The SprT-like protein from Bacillota presents a binder with an awkward mix of chemistry: exposed strand edges that need hydrogen-bond partners, nonpolar patches to cover, and arginines and lysines all around them. Every structure and binding outcome here is computed, not measured.

Target sequence: MDQQQLQLLTESISRDFFHKPFRHTARFNSRLKTTGGRYLLRSHDIEINPKQYEIFGEEALVSIIKHELVHYHLHIESRGYKHRDPEFRQLLEEVGGARFCQSLPGAIRKEAYKHLYKCTDCNVSFKRKRRVNTAKYVCGRCRGKLIHIISE

Starting minibinder, 86 residues: QPPMSKEELRRRLERILDESARTGVKIEQSEAFQQLLDDYEDYRAENPEEDEEDEEEDGEEVLDFISAAGLIRRLGLDPYLDFVPQ

Modelled complex:
């Protein structure tokens, strides 16, 4: 899906579900990582994380577009447009939008890891930037004990 | 109402994750988690220049549609992506 197709889809969802025109720009932003999309308050533009479409398909894309269009229409109309506002929550429910986007699988980043842990039961290794309290936490896959591997 | 500190938001998320692990109820279904995200968004509105991975370069104010895993990572609770409490 290219940017023109995204724009047309956003305009059609706005017309079909909100009964109002979308008059600004919808675009993909490949720099987005922890968010599925965002509404830009100054420009009134909408940005979509392309990985949400690539991994989860059109259903996820439509869900994100609906979510951002709720912000858009409420904000332009000077109504409560933040997630906590009752007007936002009501309109989101009416159009069938979601409060949270789906979590992207395997979002492992290459950063400076100082700590290595290993599960003694399943032998899976984990890298972390911060120390993990192994007295409090166990392996999420098998609940085995974790050991801190001291690097040399 | 003053926004919570990042450290307080982190502690609240840790408690929610601990309870989710104990009960098996997904955090996305939790009212407490939804409230936490609202409070995190208030914190972000007051701290737009903070070191976030998805920051807008020109400083334009944005409203993010974040995932549960995204919030866990933003608040530095990476262990919960792979670990559970005892």

The binder's first strand pairs with target G36 to L41, and its second with the strand around target V138. Each variant is made from the parent, the best design so far, and compared with it.

D38M with F65Y ranks level with the parent. In helix 2, methionine gives up the salt bridges to target R89 and R99. In the first strand, tyrosine stays against target I64 and H67 and adds hydrogen bonds to the backbone of A98, F100 and C101. Loss and gain may cancel, and neither edit is kept.

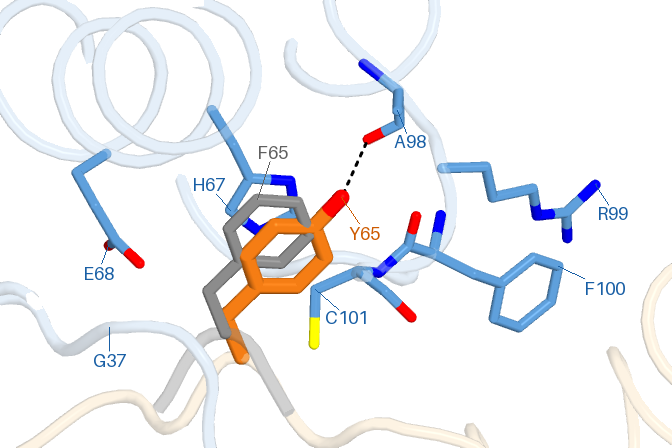
F65Y, with the old side chain gray and the new one orange, among target residues in blue, including H67, F100 and C101. Only one of the repeated predictions is pictured each time, with dashes for its possible hydrogen bonds; the text follows the consensus of the predictions, so the two can differ.

A68P with R73H is favored by the calculation. Proline rests on target F100, where alanine only grazed S103. In helix 3, histidine lies against target I108, replacing an arginine that sat beside the like-charged target R109. Better nonpolar contact and less repulsion are both plausible causes, and the pair is carried forward.

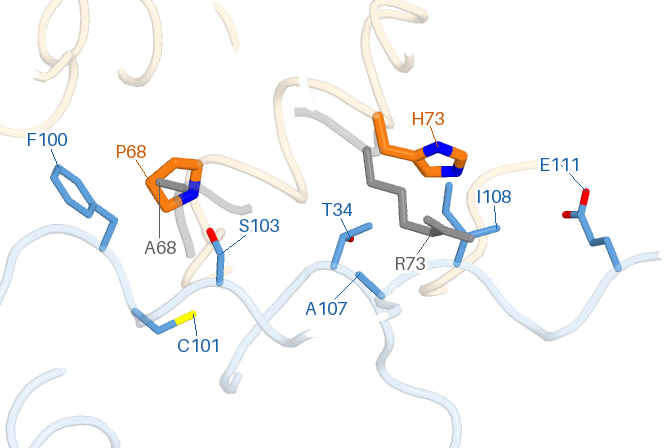
R73H and A68P, with target F100, S103 and I108.

E57Y, L63I and Q86M together leave the ranking unchanged. The loop tyrosine finds no lasting partner. Isoleucine keeps the backbone pairing with target Y39 but no longer packs against it, while the terminal methionine adds contact with target A135 and K136. The parent stays.

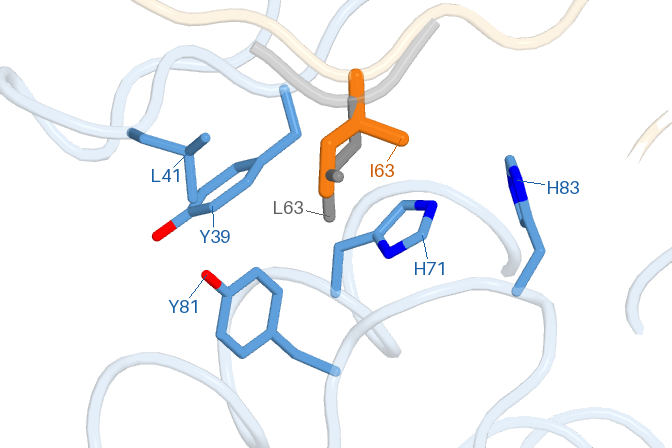
L63I, with target Y39, L41, H71 and Y81.

D64R alone is expected neither to help nor to hurt. This first-strand position loses its salt bridge to target R38 and still touches T35. Since reversing the charge is tolerated, the bridge probably contributes little. The edit is not adopted.

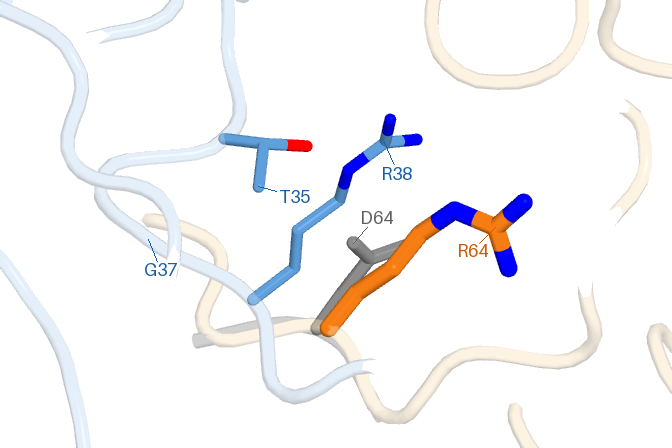
D64R, with target T35, G37 and R38.

The variant combining D64R, F65H and A69Q ranks about the same as the parent, which stays. Arginine again forfeits the bridge to target R38. Histidine preserves the strand pairing and hydrogen-bonds to the target backbone from A98 to C101, while glutamine in helix 3 touches target S103 without alanine's backbone hydrogen bond.

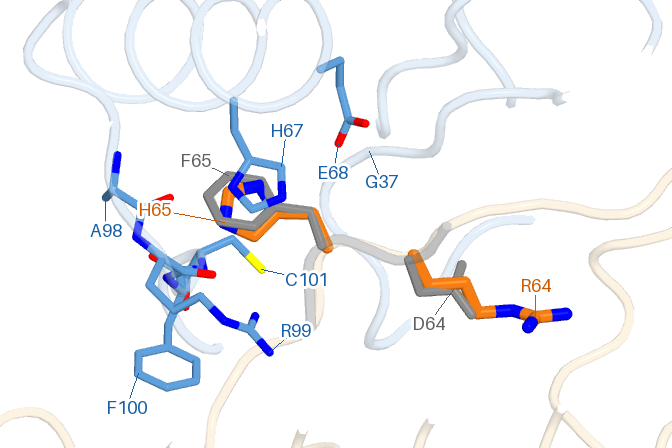
F65H and D64R, with target G37, H67, F100 and C101.

Q35W, D54Y and E60W make no appreciable difference in silico and are dropped. Neither tryptophan, in helix 2 or the acidic loop, settles on the target. The hydrogen bonds from binder D54 to target K33 and T34 disappear, as do those from binder E60 to target R42 and S43. Binder E53 takes over at the K33 and T34 backbone, suggesting a loop that can substitute one acid for another.

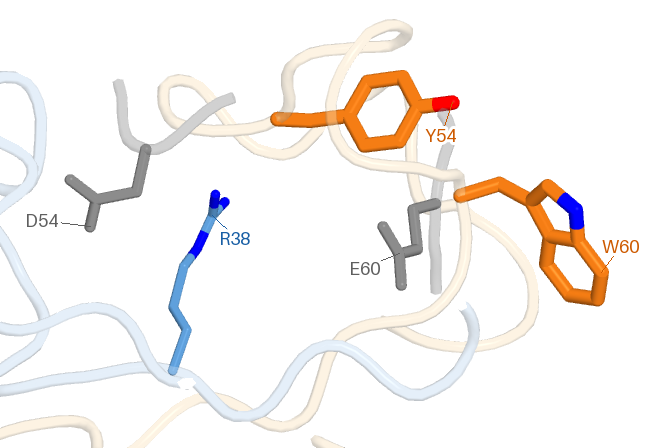
D54Y and E60W near target R38, with the old binder laid onto the new pose.

For F65H with P79D, the calculation shows no preference over the parent. Histidine remains in the phenylalanine's pocket and hydrogen-bonds to target H67 and nearby backbone, perhaps repaying the cost of burying a more polar ring. In helix 4, aspartate lies against target Y137 as proline did. Neither is kept.

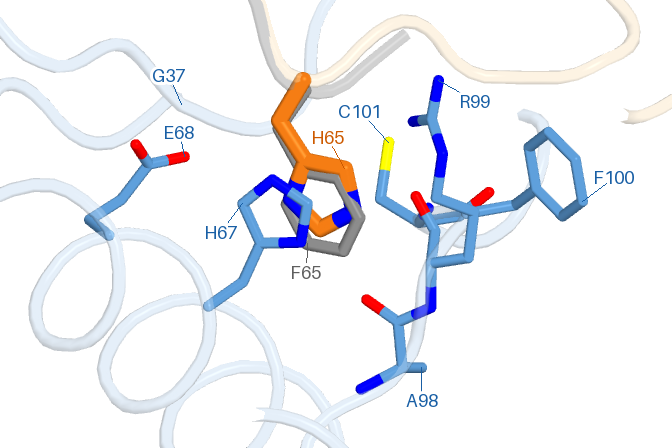
F65H, with target H67, A98, R99 and C101.

P79D by itself also ranks level. The aspartate retains contact with target Y137 and here forms a salt bridge to R128. Such an ion pair may gain little over leaving both charges in water, and the parent is unchanged.

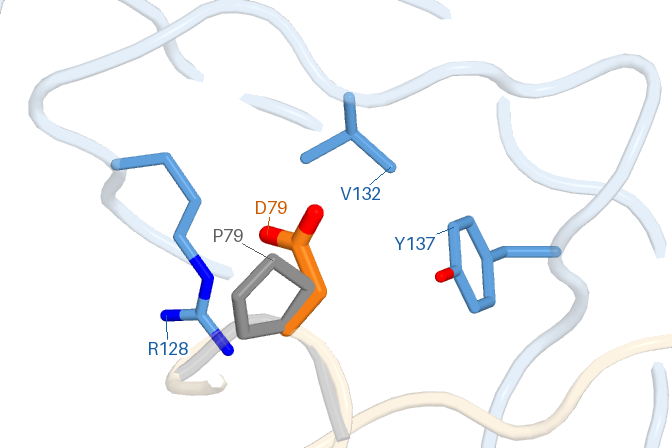
P79D, with target R128, V132 and Y137.

D38A, E53S and E60D give a comparable predicted binder and are set aside. Alanine sheds the bridges to target R89 and R99 but touches H83 and R84. Serine removes a negative charge near target E111, and the shorter aspartate keeps contact with target L40 and R42 without glutamate's hydrogen bonds. As with D38M, the bridges from binder D38 look dispensable.

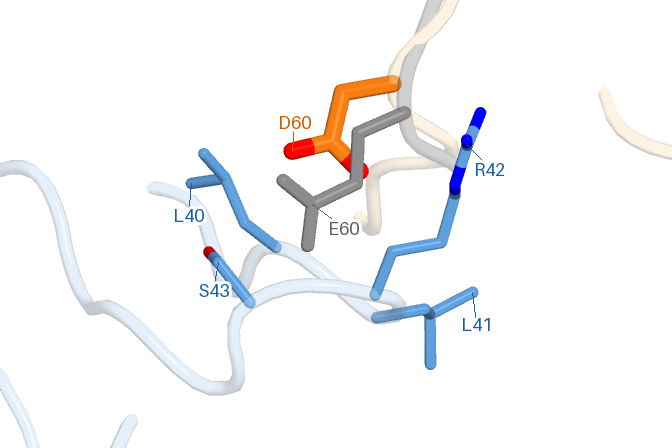
E60D, with target L40, L41, R42 and S43.

E53H, D64R and P79D together outperform the parent in silico, and all are carried forward. Histidine has no stable target contact, but the acid near target E111 is gone, and binder E55 replaces D54 against target L32 and K33. The arginine still touches target T35, and the aspartate target Y137. D64R and P79D were each neutral alone, which points to E53H or to the combination. Charge relief is an uncertain explanation, since the neutral variant containing E53S offered it too.

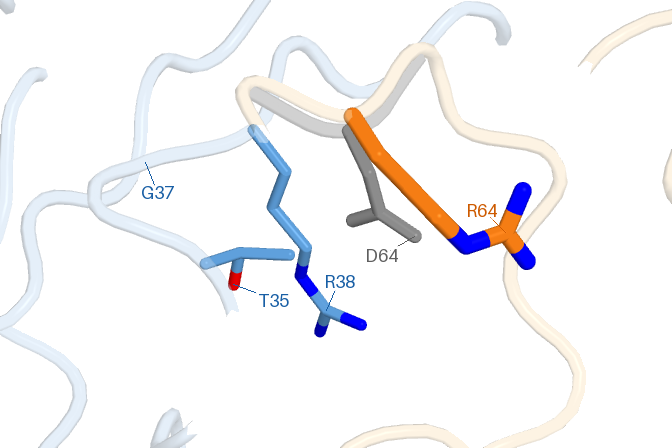
D64R, shown beside target T35, G37 and R38.

V62I does not shift the ranking and is not retained. Both β-branched side chains suit a strand and lie against target R38 and L40, and the extra methyl group reaches nothing new.

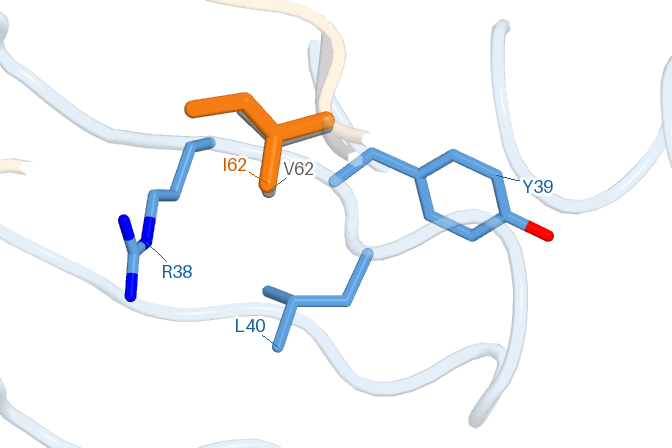
V62I, with target R38, Y39 and L40.

A21L, L37K and L81F are disfavored by the calculation. Leucine in helix 1 loses alanine's backbone hydrogen bond to target R143, and phenylalanine in helix 4 only brushes the target. Lysine in helix 2 gains a hydrogen bond to target H83 but leaves R99, whose salt bridge with binder E41 also goes. A cation may be unwelcome on this basic patch, though no edit is isolated. The parent stands.

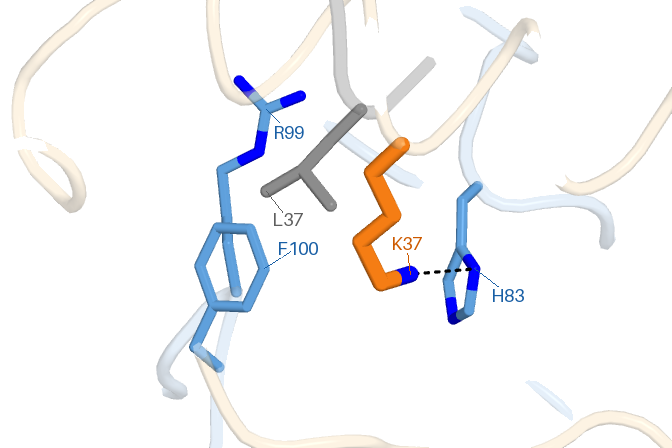
L37K, with target H83, R99 and F100.

F33D with P85Y ranks far worse and is discarded. No reliable bound arrangement emerges, so only the old contacts offer clues. Binder F33 in helix 2 covers target F100, and binder P85 in the second strand rests on target K136 and Y137. A carboxylate would be a poor partner for F100, and tyrosine might disturb the strand, so either or both could be responsible.

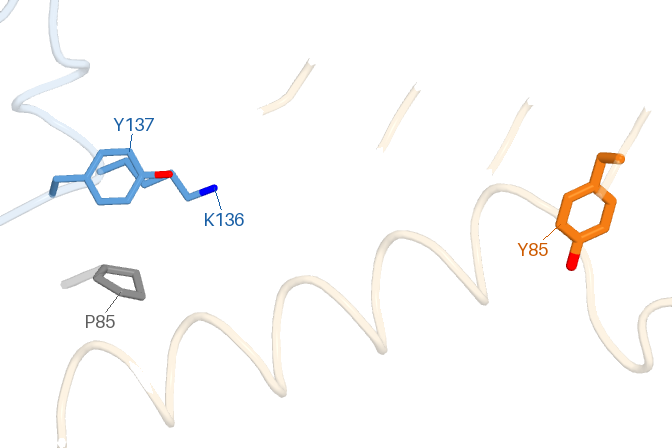
P85Y by target K136 and Y137, with the variant laid onto the earlier design's pose.

I66V is expected to hurt and is not kept. The smaller first-strand residue loses contact with target T35, although its backbone now pairs with C101, and binder L63 stops packing against target Y39. The missing methyl group may help seat the whole strand.

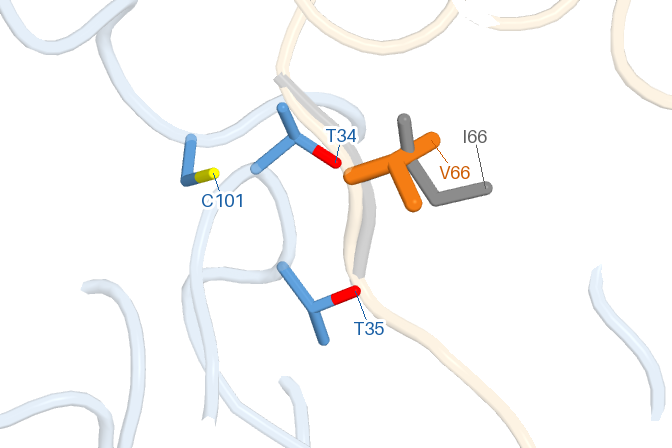
I66V, with target T34, T35 and C101.

D82S with F83R is a poorer predicted binder, so the parent remains. Serine in helix 4 surrenders salt bridges to target R109 and R128. In the second strand, phenylalanine had nestled among target F126, R128, V132, Y137, V138 and L146; of these, arginine keeps only Y137, and it sits near the positive K136. Vacating this largely nonpolar pocket is a likely cost, though it cannot be separated from the lost bridges.

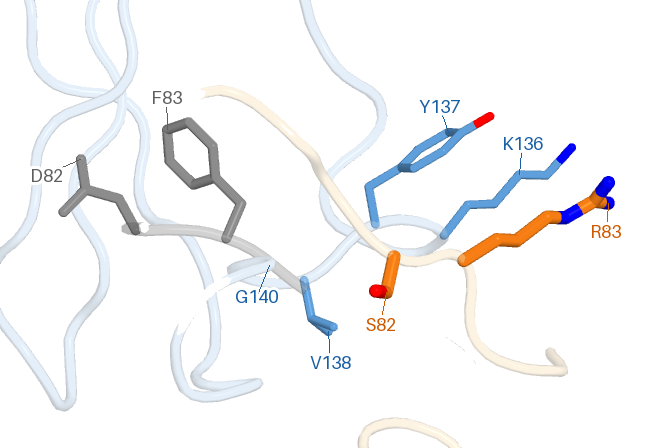
F83R and D82S with target K136, Y137, V138 and G140, the old binder laid onto the new pose.

R64P ranks better and joins the parent. Proline only skims target T35, G37, R38 and H83, whereas arginine packed against T35, so direct contacts do not explain the gain. Aspartate and arginine performed alike here, which argues against charge as the main factor. Proline may instead hold the backbone near its bound shape.

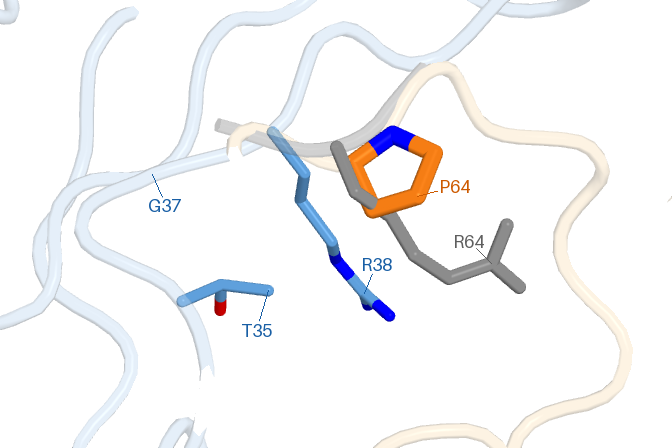
R64P, with target T35, G37 and R38.

E55F with D58E underperforms in silico and is dropped. In the loop, binder E55 had hydrogen-bonded to target K33, T34 and T35; a phenyl ring cannot do this and lies on target R31 instead. The longer acid at binder position 58 loses the salt bridge to target R38. Renewed contacts from binder E60 apparently do not compensate.

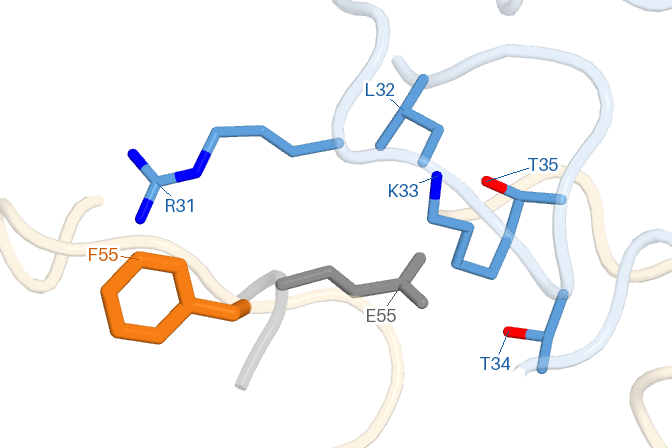
E55F, with target R31, L32, K33, T34 and T35.

The best design carries E53H, D64P, A68P, R73H and P79D. It ranks far better than the start, and its interface is predicted with confidence.

Final sequence: QPPMSKEELRRRLERILDESARTGVKIEQSEAFQQLLDDYEDYRAENPEEDEHDEEEDGEEVLPFISPAGLIHRLGLDDYLDFVPQ

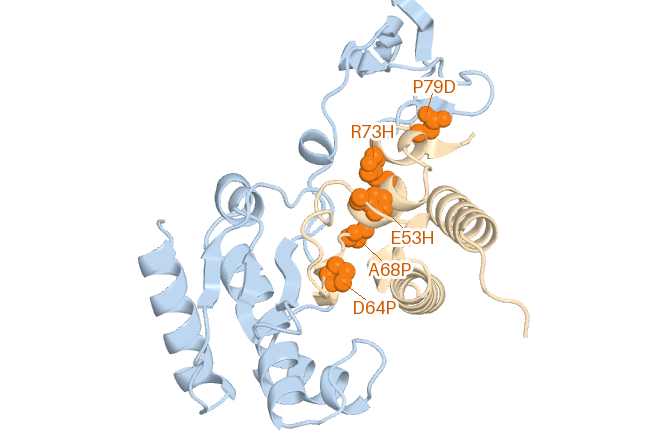
The whole final complex, with the target pale blue, the binder pale orange and side chains that differ from the start as orange spheres.

The predictions favor a binder that pairs with both target strand edges and anchors them with nonpolar side chains. On the binder's first strand, that means aliphatic residues at 62 and 63, isoleucine over valine at 66, proline at 64, and a ring at 65, where tyrosine and histidine appear tolerated alongside phenylalanine. At the second strand, F83 fills the pocket by target F126 and V138, with an acid beside it at 82. Binder F33 and L37 cover target F100, while P68 and H73 are favored as a pair, and H53 and D79 only within a combined edit.

Acids complement the basic surface, but many individual salt bridges seem expendable. The predictions appear to depend more on keeping a loop acid, here binder E55, against target K33 to T35. Judging largely from combined edits, they argue against replacing that acid with an aromatic ring, and against putting charges at binder positions 33, 37 and 83.